Biochemist: Which surface of the target, a transglycosylase SLT domain-containing protein, does this 86-residue minibinder cover?

Target: MRELTLPLQHDDVIRQQAAAKHLDPSLIAAVIYAESRFRNQESHAGALGLMQITPQTAHVIARLSGGTQFVIGDLSNPDINIRYGAYYLRYLLHRYHGNEVAALAAYNAGLHVVDRWGGSELDLGAIGFPETRAYVAEVFEKRQEYRDKYADELGIH

Starting binder: MKKEELKDILEEAAHFKLKPSKEKKKAYFKEIKKDFTEEDKEFMIENVEKVKLPLPPEELKGELGKKLQKQTEENKKDFVKILKED

Modelled complex:
Amino acid sequence: MRELTLPLQHDDVIRQQAAAKHLDPSLIAAVIYAESRFRNQESHAGALGLMQITPQTAHVIARLSGGTQFVIGDLSNPDINIRYGAYYLRYLLHRYHGNEVAALAAYNAGLHVVDRWGGSELDLGAIGFPETRAYVAEVFEKRQEYRDKYADELGIH
Amino acid sequence: MKKEELKDILEEAAHFKLKPSKEKKKAYFKEIKKDFTEEDKEFMIENVEKVKLPLPPEELKGELGKKLQKQTEENKKDFVKILKED
């Protein structure tokens, strides 16, 4: 039953952050789906909240964005979590010159292995980890599903 | 490889995000190892204990902080083991 429904929450925050970061709001929704299924929870690896941000990634984001005042518990707040995740996603897209496969692979598996696999030239077939390849494919699939079902809520036209 | 770059990779390995599958973590560590000279490996082994969670002390005392610290120490141990494999 859950797999037959496409959850959406915090669409106002998603729209705001997509506009602020020049991102496709359905991409943000798809990443939230792939990372947490819109469940505000902690992973076994210590990733936090809707976009599953690690403390290490959060400190990097805070430094890059000029913020140094975050508390790790704040990442359980959906507004803050989505803001940080959208920032990181924008950062990765910029780093990889708009290559969404590379950016999403790095979001899941880390920068170093993506750079080894091809960096800004990475394609889906060159992703070295089967789980990361499946993650990227799922995000693309869900992005289209979110665009089809929730265009009005996400402000897509 | 430059020392600053090796430090960044060491931190990424120690704070490994992926789900707690030993197979997935091992595959990741083996993949990044391919870029390392013997000198790089020695540097990382020598410096692994210097890697710390970038959290304020009050965050480290809580249940989440303790869990993350334990996981970081396990990742360090596993990474060093992979670096020492031929």

Structural biologist: A mostly helical surface, running from Ile72 past Ala45 and Gln56 to His112, Arg116 and Phe129. All structures and outcomes here are computed, with nothing measured experimentally. Each design builds on the incumbent, the best so far, and is compared with it.

Biochemist: What does Lys19Gly do, in a binder loop?

Structural biologist: It scores level, so the incumbent stays. Lysine has no lasting contact to lose, and glycine only grazes target Ala45.

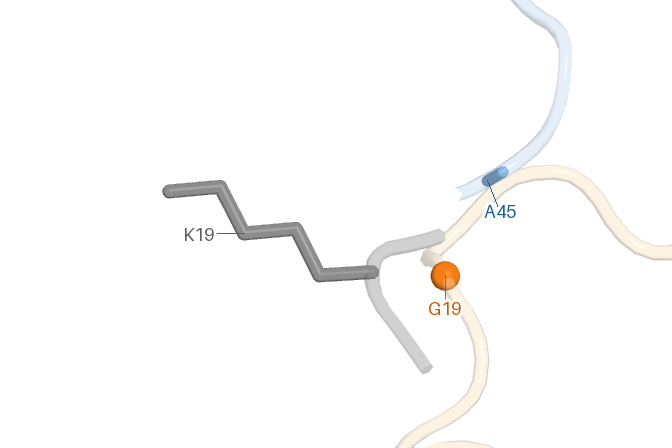
Lys19Gly, with the old side chain gray, the new residue orange and target Ala45 blue. Each close-up shows one of several predicted models, with close polar atoms joined by dashes; some don't hold up in repeat predictions, and the text doesn't count them.

Biochemist: And Lys24Tyr, in helix 2?

Structural biologist: The swap is predicted to be tolerated, without gain, and is dropped. Tyrosine still lies against target Glu131 but cannot keep lysine's salt bridge, suggesting that this charge pair is dispensable.

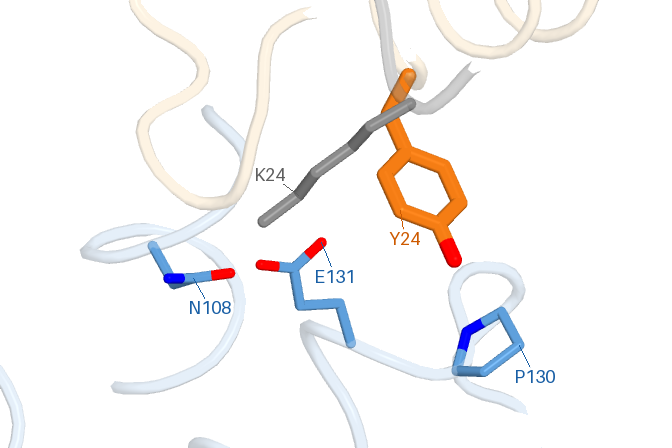
Lys24Tyr with target Asn108, Pro130 and Glu131.

Biochemist: What about Gln71Ile, in helix 5?

Structural biologist: It roughly ties, leaving the incumbent in place. Isoleucine still touches target Ala45, and losing the hydrogen bond to the His44 backbone apparently costs little.

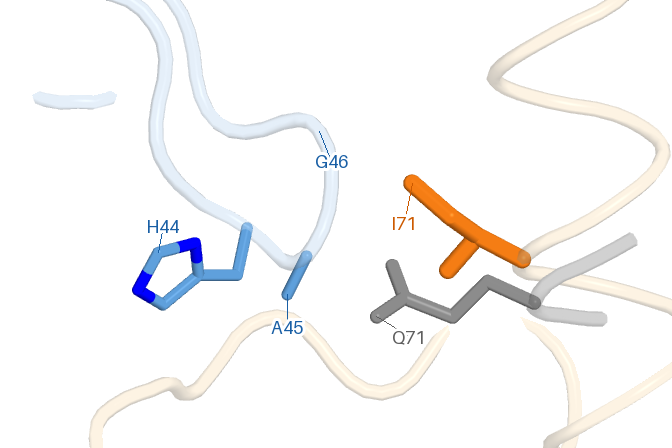
Gln71Ile beside target His44, Ala45 and Gly46.

Biochemist: Suppose loop swap Lys17Arg accompanies Leu68Gln in helix 5?

Structural biologist: That design also scores level and is set aside. Arginine stays against target Thr54 but loses the hydrogen bond to Tyr107's backbone. Glutamine remains on target Pro55 and bonds to Gly46's backbone, so the effects might cancel.

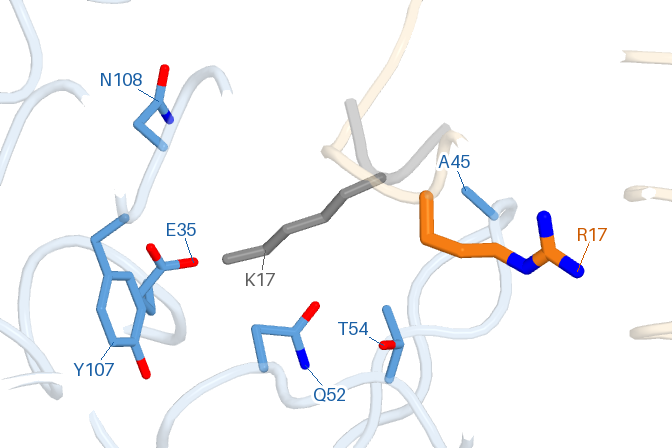
Lys17Arg with target residues including Thr54 and Tyr107.

Biochemist: How do Ala27Val, Glu59Ile and Lys67Phe fare, in helices 2, 4 and 5?

Structural biologist: Together they are predicted to be damaging, with no reliable placement of the binder. The nonpolar side chains cannot reproduce Glu59's hydrogen bond to target Ile72 or Lys67's salt bridge to target Glu42, but no single swap can be blamed.

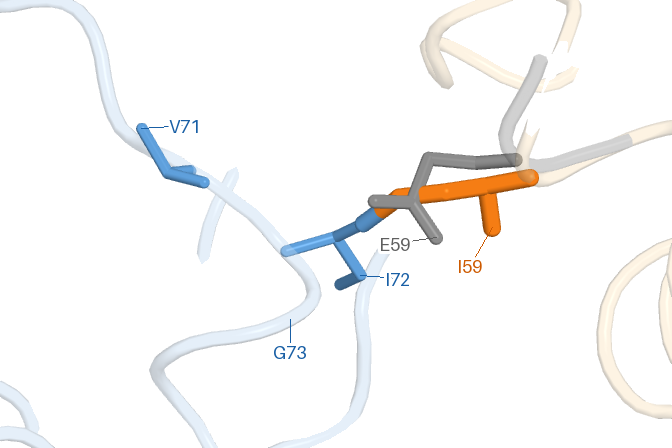
Glu59Ile near target Val71, Ile72 and Gly73.

Biochemist: And Glu59Asn alone?

Structural biologist: It is predicted to be tolerated, though the incumbent holds. Asparagine still rests on target Ile72, while its hydrogen bond moves to the Phe70 backbone. A negative charge seems unnecessary here.

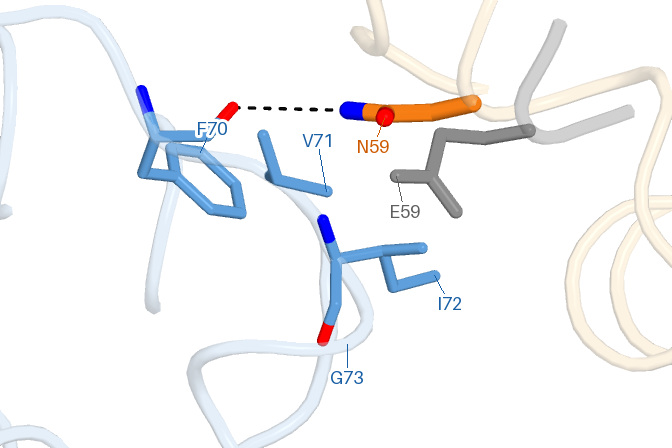
Glu59Asn alongside target Phe70, Val71 and Ile72.

Biochemist: What happens with His15Tyr in helix 1, plus Lys17Ile and Gln71Ala?

Structural biologist: The design scores about the same and is not kept. Tyrosine stays against target Gln56, isoleucine merely brushes the surface, and alanine has no stable contact. Hydrogen bonds to target Gln56, Tyr107 and His44 disappear, so none looks essential.

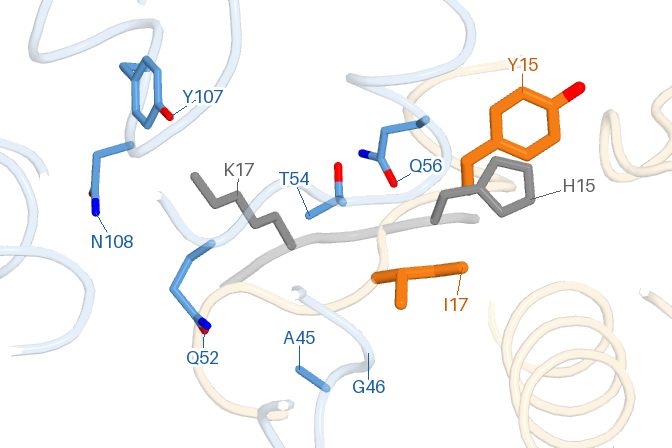
Lys17Ile and His15Tyr with target residues including Thr54, Gln56 and Tyr107.

Biochemist: What of His15Thr, Ile32Asn in helix 2 and Pro54Ser in a loop?

Structural biologist: They score below the incumbent, and the binder's position becomes uncertain. Binder His15 and Pro54 normally meet target Gln56, while Ile32 skims target Val113. Small polar replacements may remove useful packing, and serine may loosen the loop.

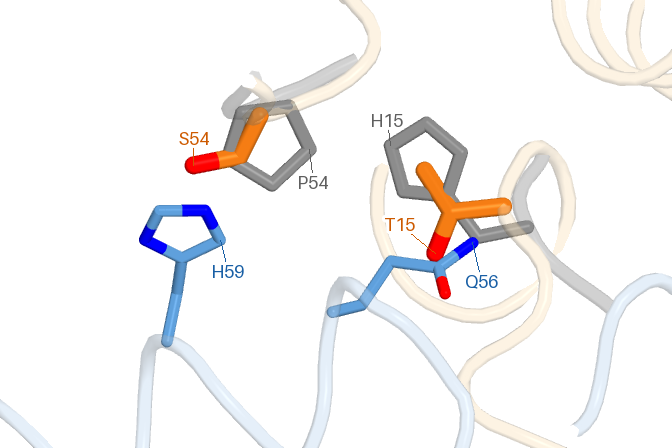
Pro54Ser and His15Thr laid onto the earlier design's pose, with target Gln56 and His59.

Biochemist: How about Lys17Pro?

Structural biologist: It is predicted to be advantageous and becomes the incumbent. Proline keeps the contact with target Thr54 and gives up the Tyr107 hydrogen bond. Binder Pro20 and Ala27 now settle against target Glu131 and Phe129, respectively. The arginine and isoleucine designs lose that bond without benefit, so proline's ring may help by restraining the loop.

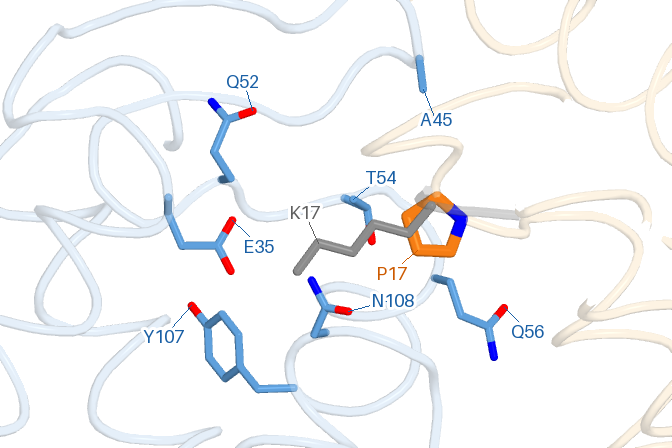
Lys17Pro among target residues including Thr54, Tyr107 and Asn108.

Biochemist: What follows from Glu12Thr in helix 1, with Glu31Gln and Ile32Thr in helix 2?

Structural biologist: That scores far below the incumbent, and no dependable complex emerges. Binder Glu12 ordinarily bonds to the backbone of target Leu111, while Glu31 forms a salt bridge with target Arg116 and a hydrogen bond with Trp117. Neutralizing Glu31 is a plausible cause, though the swaps cannot be separated.

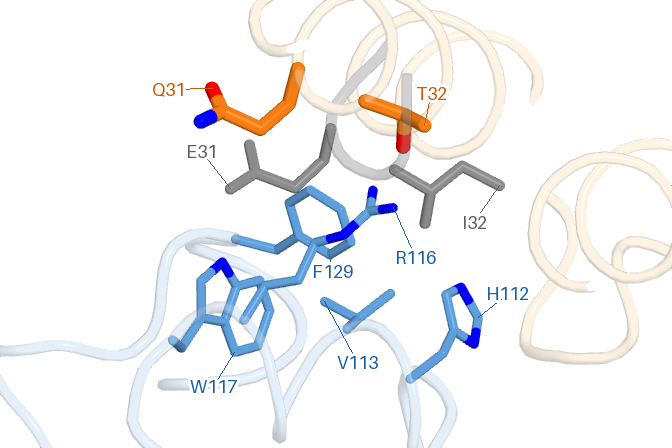
Glu31Gln and Ile32Thr with target residues including Val113, Arg116 and Trp117.

Biochemist: And Pro20Lys in the loop, together with Lys24Met?

Structural biologist: The pair scores far above the incumbent, and both swaps carry forward. Position 20 trades contact with target Glu131 for a hydrogen bond to Asn108's backbone. Lys24, which in the incumbent bonds to target Asn108 and Thr132, gives way to a methionine nestled among target Asn108, Ala109, Phe129 and Glu131. A flexible nonpolar chain may fit there better than lysine or rigid tyrosine, but the credit belongs to the pair.

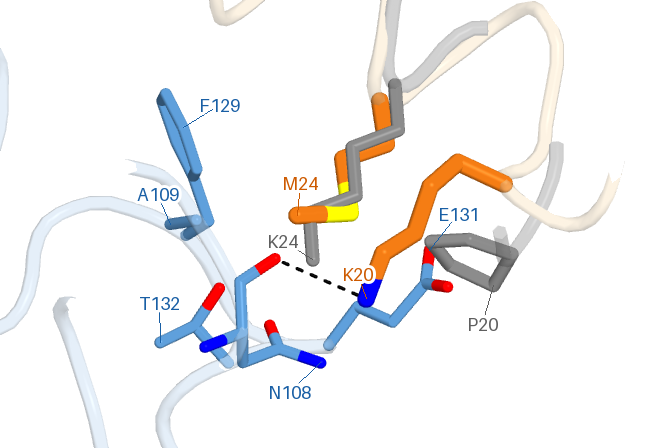
Lys24Met and Pro20Lys with target Asn108, Ala109, Phe129, Glu131 and Thr132.

Biochemist: What does Lys19Glu do?

Structural biologist: It is predicted to be damaging. Lysine now lies against target Gln52, whereas glutamate meets Ala45 instead. Repulsion from nearby target Glu35 could explain why glutamate hurts while glycine, in the starting binder, is tolerated.

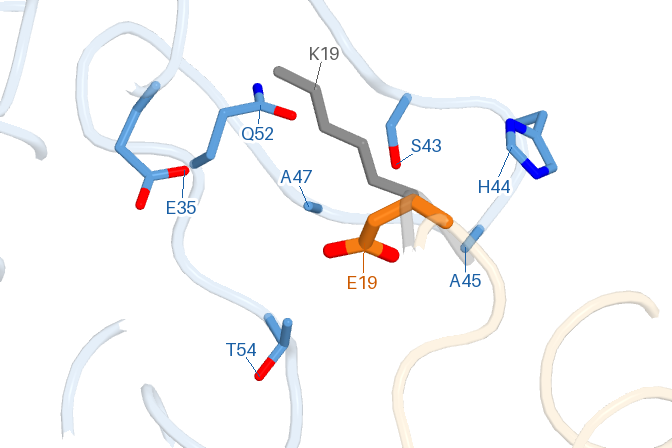
Lys19Glu with target residues including Glu35, Ala45 and Gln52.

Biochemist: And loop swaps Lys19Pro and Ser21Thr, with Glu59Asp?

Structural biologist: They are predicted to be severely damaging, and the binder shifts. Position 19 leaves target Gln52, position 21 loses its hydrogen bond to target Glu131, and aspartate finds no lasting partner. Binder Lys20 also loses its bond to target Asn108, perhaps because the loop is distorted.

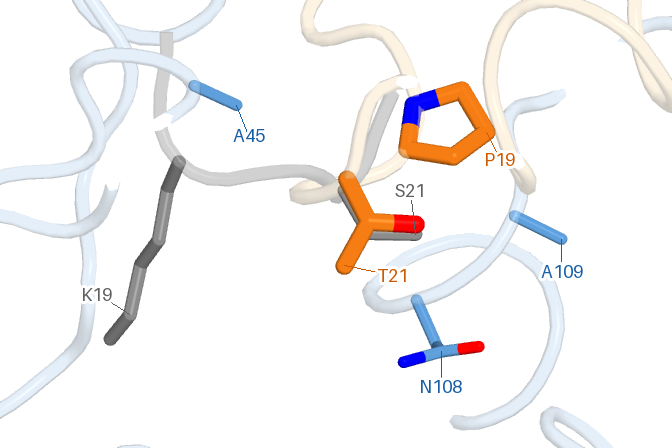
Lys19Pro and Ser21Thr, with the old binder laid onto the new pose beside target Ala45, Asn108 and Ala109.

Biochemist: What about Phe29Gln, in helix 2?

Structural biologist: It scores above the incumbent and replaces it. Neither side chain steadily touches the target. Elsewhere, binder Glu12 gains contact with target Gly110 and a bond to Leu111's backbone, while Asp35 loses packing against target Arg116. The contacts offer no direct explanation.

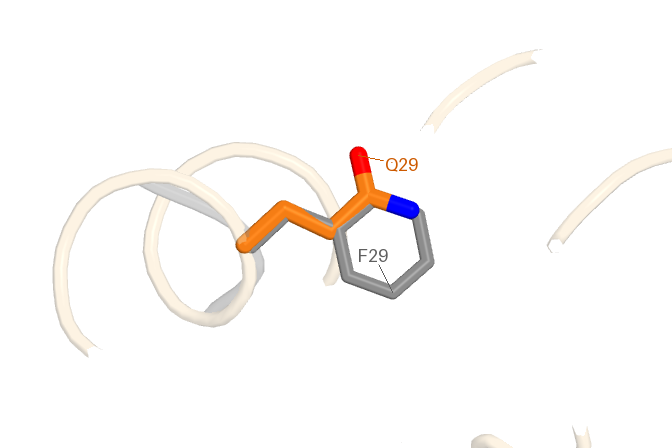
Phe29Gln, with no target residue close enough to draw.

Biochemist: How does Glu59Asp do with Lys67Glu and Ile82Val, both in helix 5?

Structural biologist: The combination is predicted to be advantageous, and all three are kept. Aspartate gives up target Val71 but stays on Ile72 and bonds to its backbone. Position 67 only grazes the target, before and after, and 82 makes no steady contact. Binder Ile32 and Leu55 gain packing against target Val113 and Phe70, respectively. Aspartate also appears in a severely damaging design, so context seems to matter.

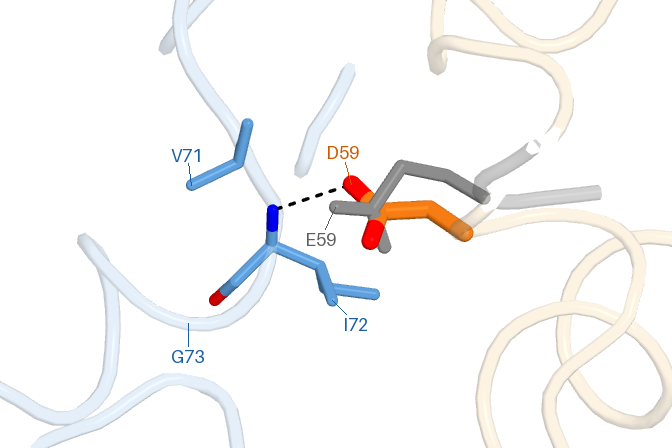
Glu59Asp beside target Val71, Ile72 and Gly73.

Biochemist: And Ile9Ser in helix 1, with Glu31Trp and loop swap Asp35Met?

Structural biologist: That design scores far below the incumbent and cannot be placed reliably. It removes both carboxylates that pair with target Arg116, along with the isoleucine resting on target His112. Those losses, or tryptophan's bulk, could be responsible.

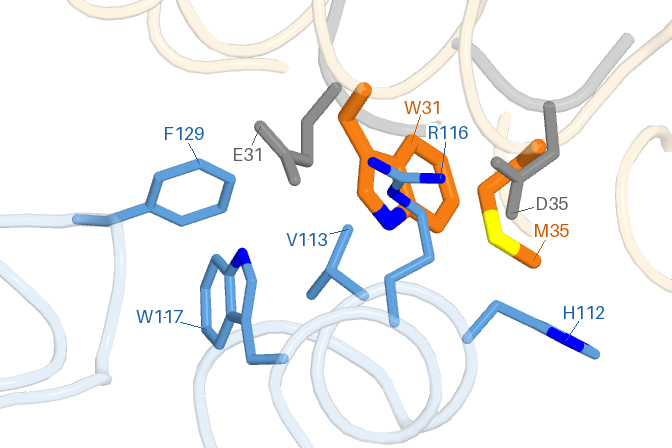
Glu31Trp and Asp35Met laid onto the earlier design's pose, with target residues including Arg116, Trp117 and Phe129.

Biochemist: Which design is best overall?

Structural biologist: The one carrying Lys17Pro, Pro20Lys, Lys24Met, Phe29Gln, Glu59Asp, Lys67Glu and Ile82Val. It scores far above the start, with a confidently predicted interface.

Final binder: MKKEELKDILEEAAHFPLKKSKEMKKAYQKEIKKDFTEEDKEFMIENVEKVKLPLPPEDLKGELGKELQKQTEENKKDFVKVLKED

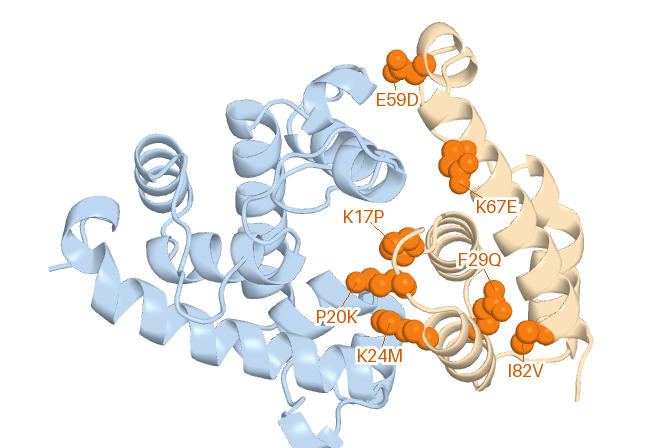
The final complex, with the target pale blue, the binder pale orange and side chains differing from the start as orange spheres.

Biochemist: So what does this target want from a binder?

Structural biologist: The predictions favor nonpolar packing from binder Met24, Ala27, Tyr28 and Ile32 over target Ala109, Val113 and Phe129, beside acidic binder residues 31 and 35 facing target Arg116. In the binder's loop they favor Pro17 against target Thr54, Lys19 paired with target Glu35, and hydrogen bonds from Lys20 and Ser21 to target Asn108 and Glu131. Around target Pro55 and Ile72, the best model uses leucines 55, 64 and 68 and a polar side chain at 59.

They disfavor glutamate at binder position 19, and combinations that remove Glu31, replace Pro54, alter 19 and 21 together, or make 59 and 67 nonpolar. Only the warning about glutamate at 19 rests on an isolated swap.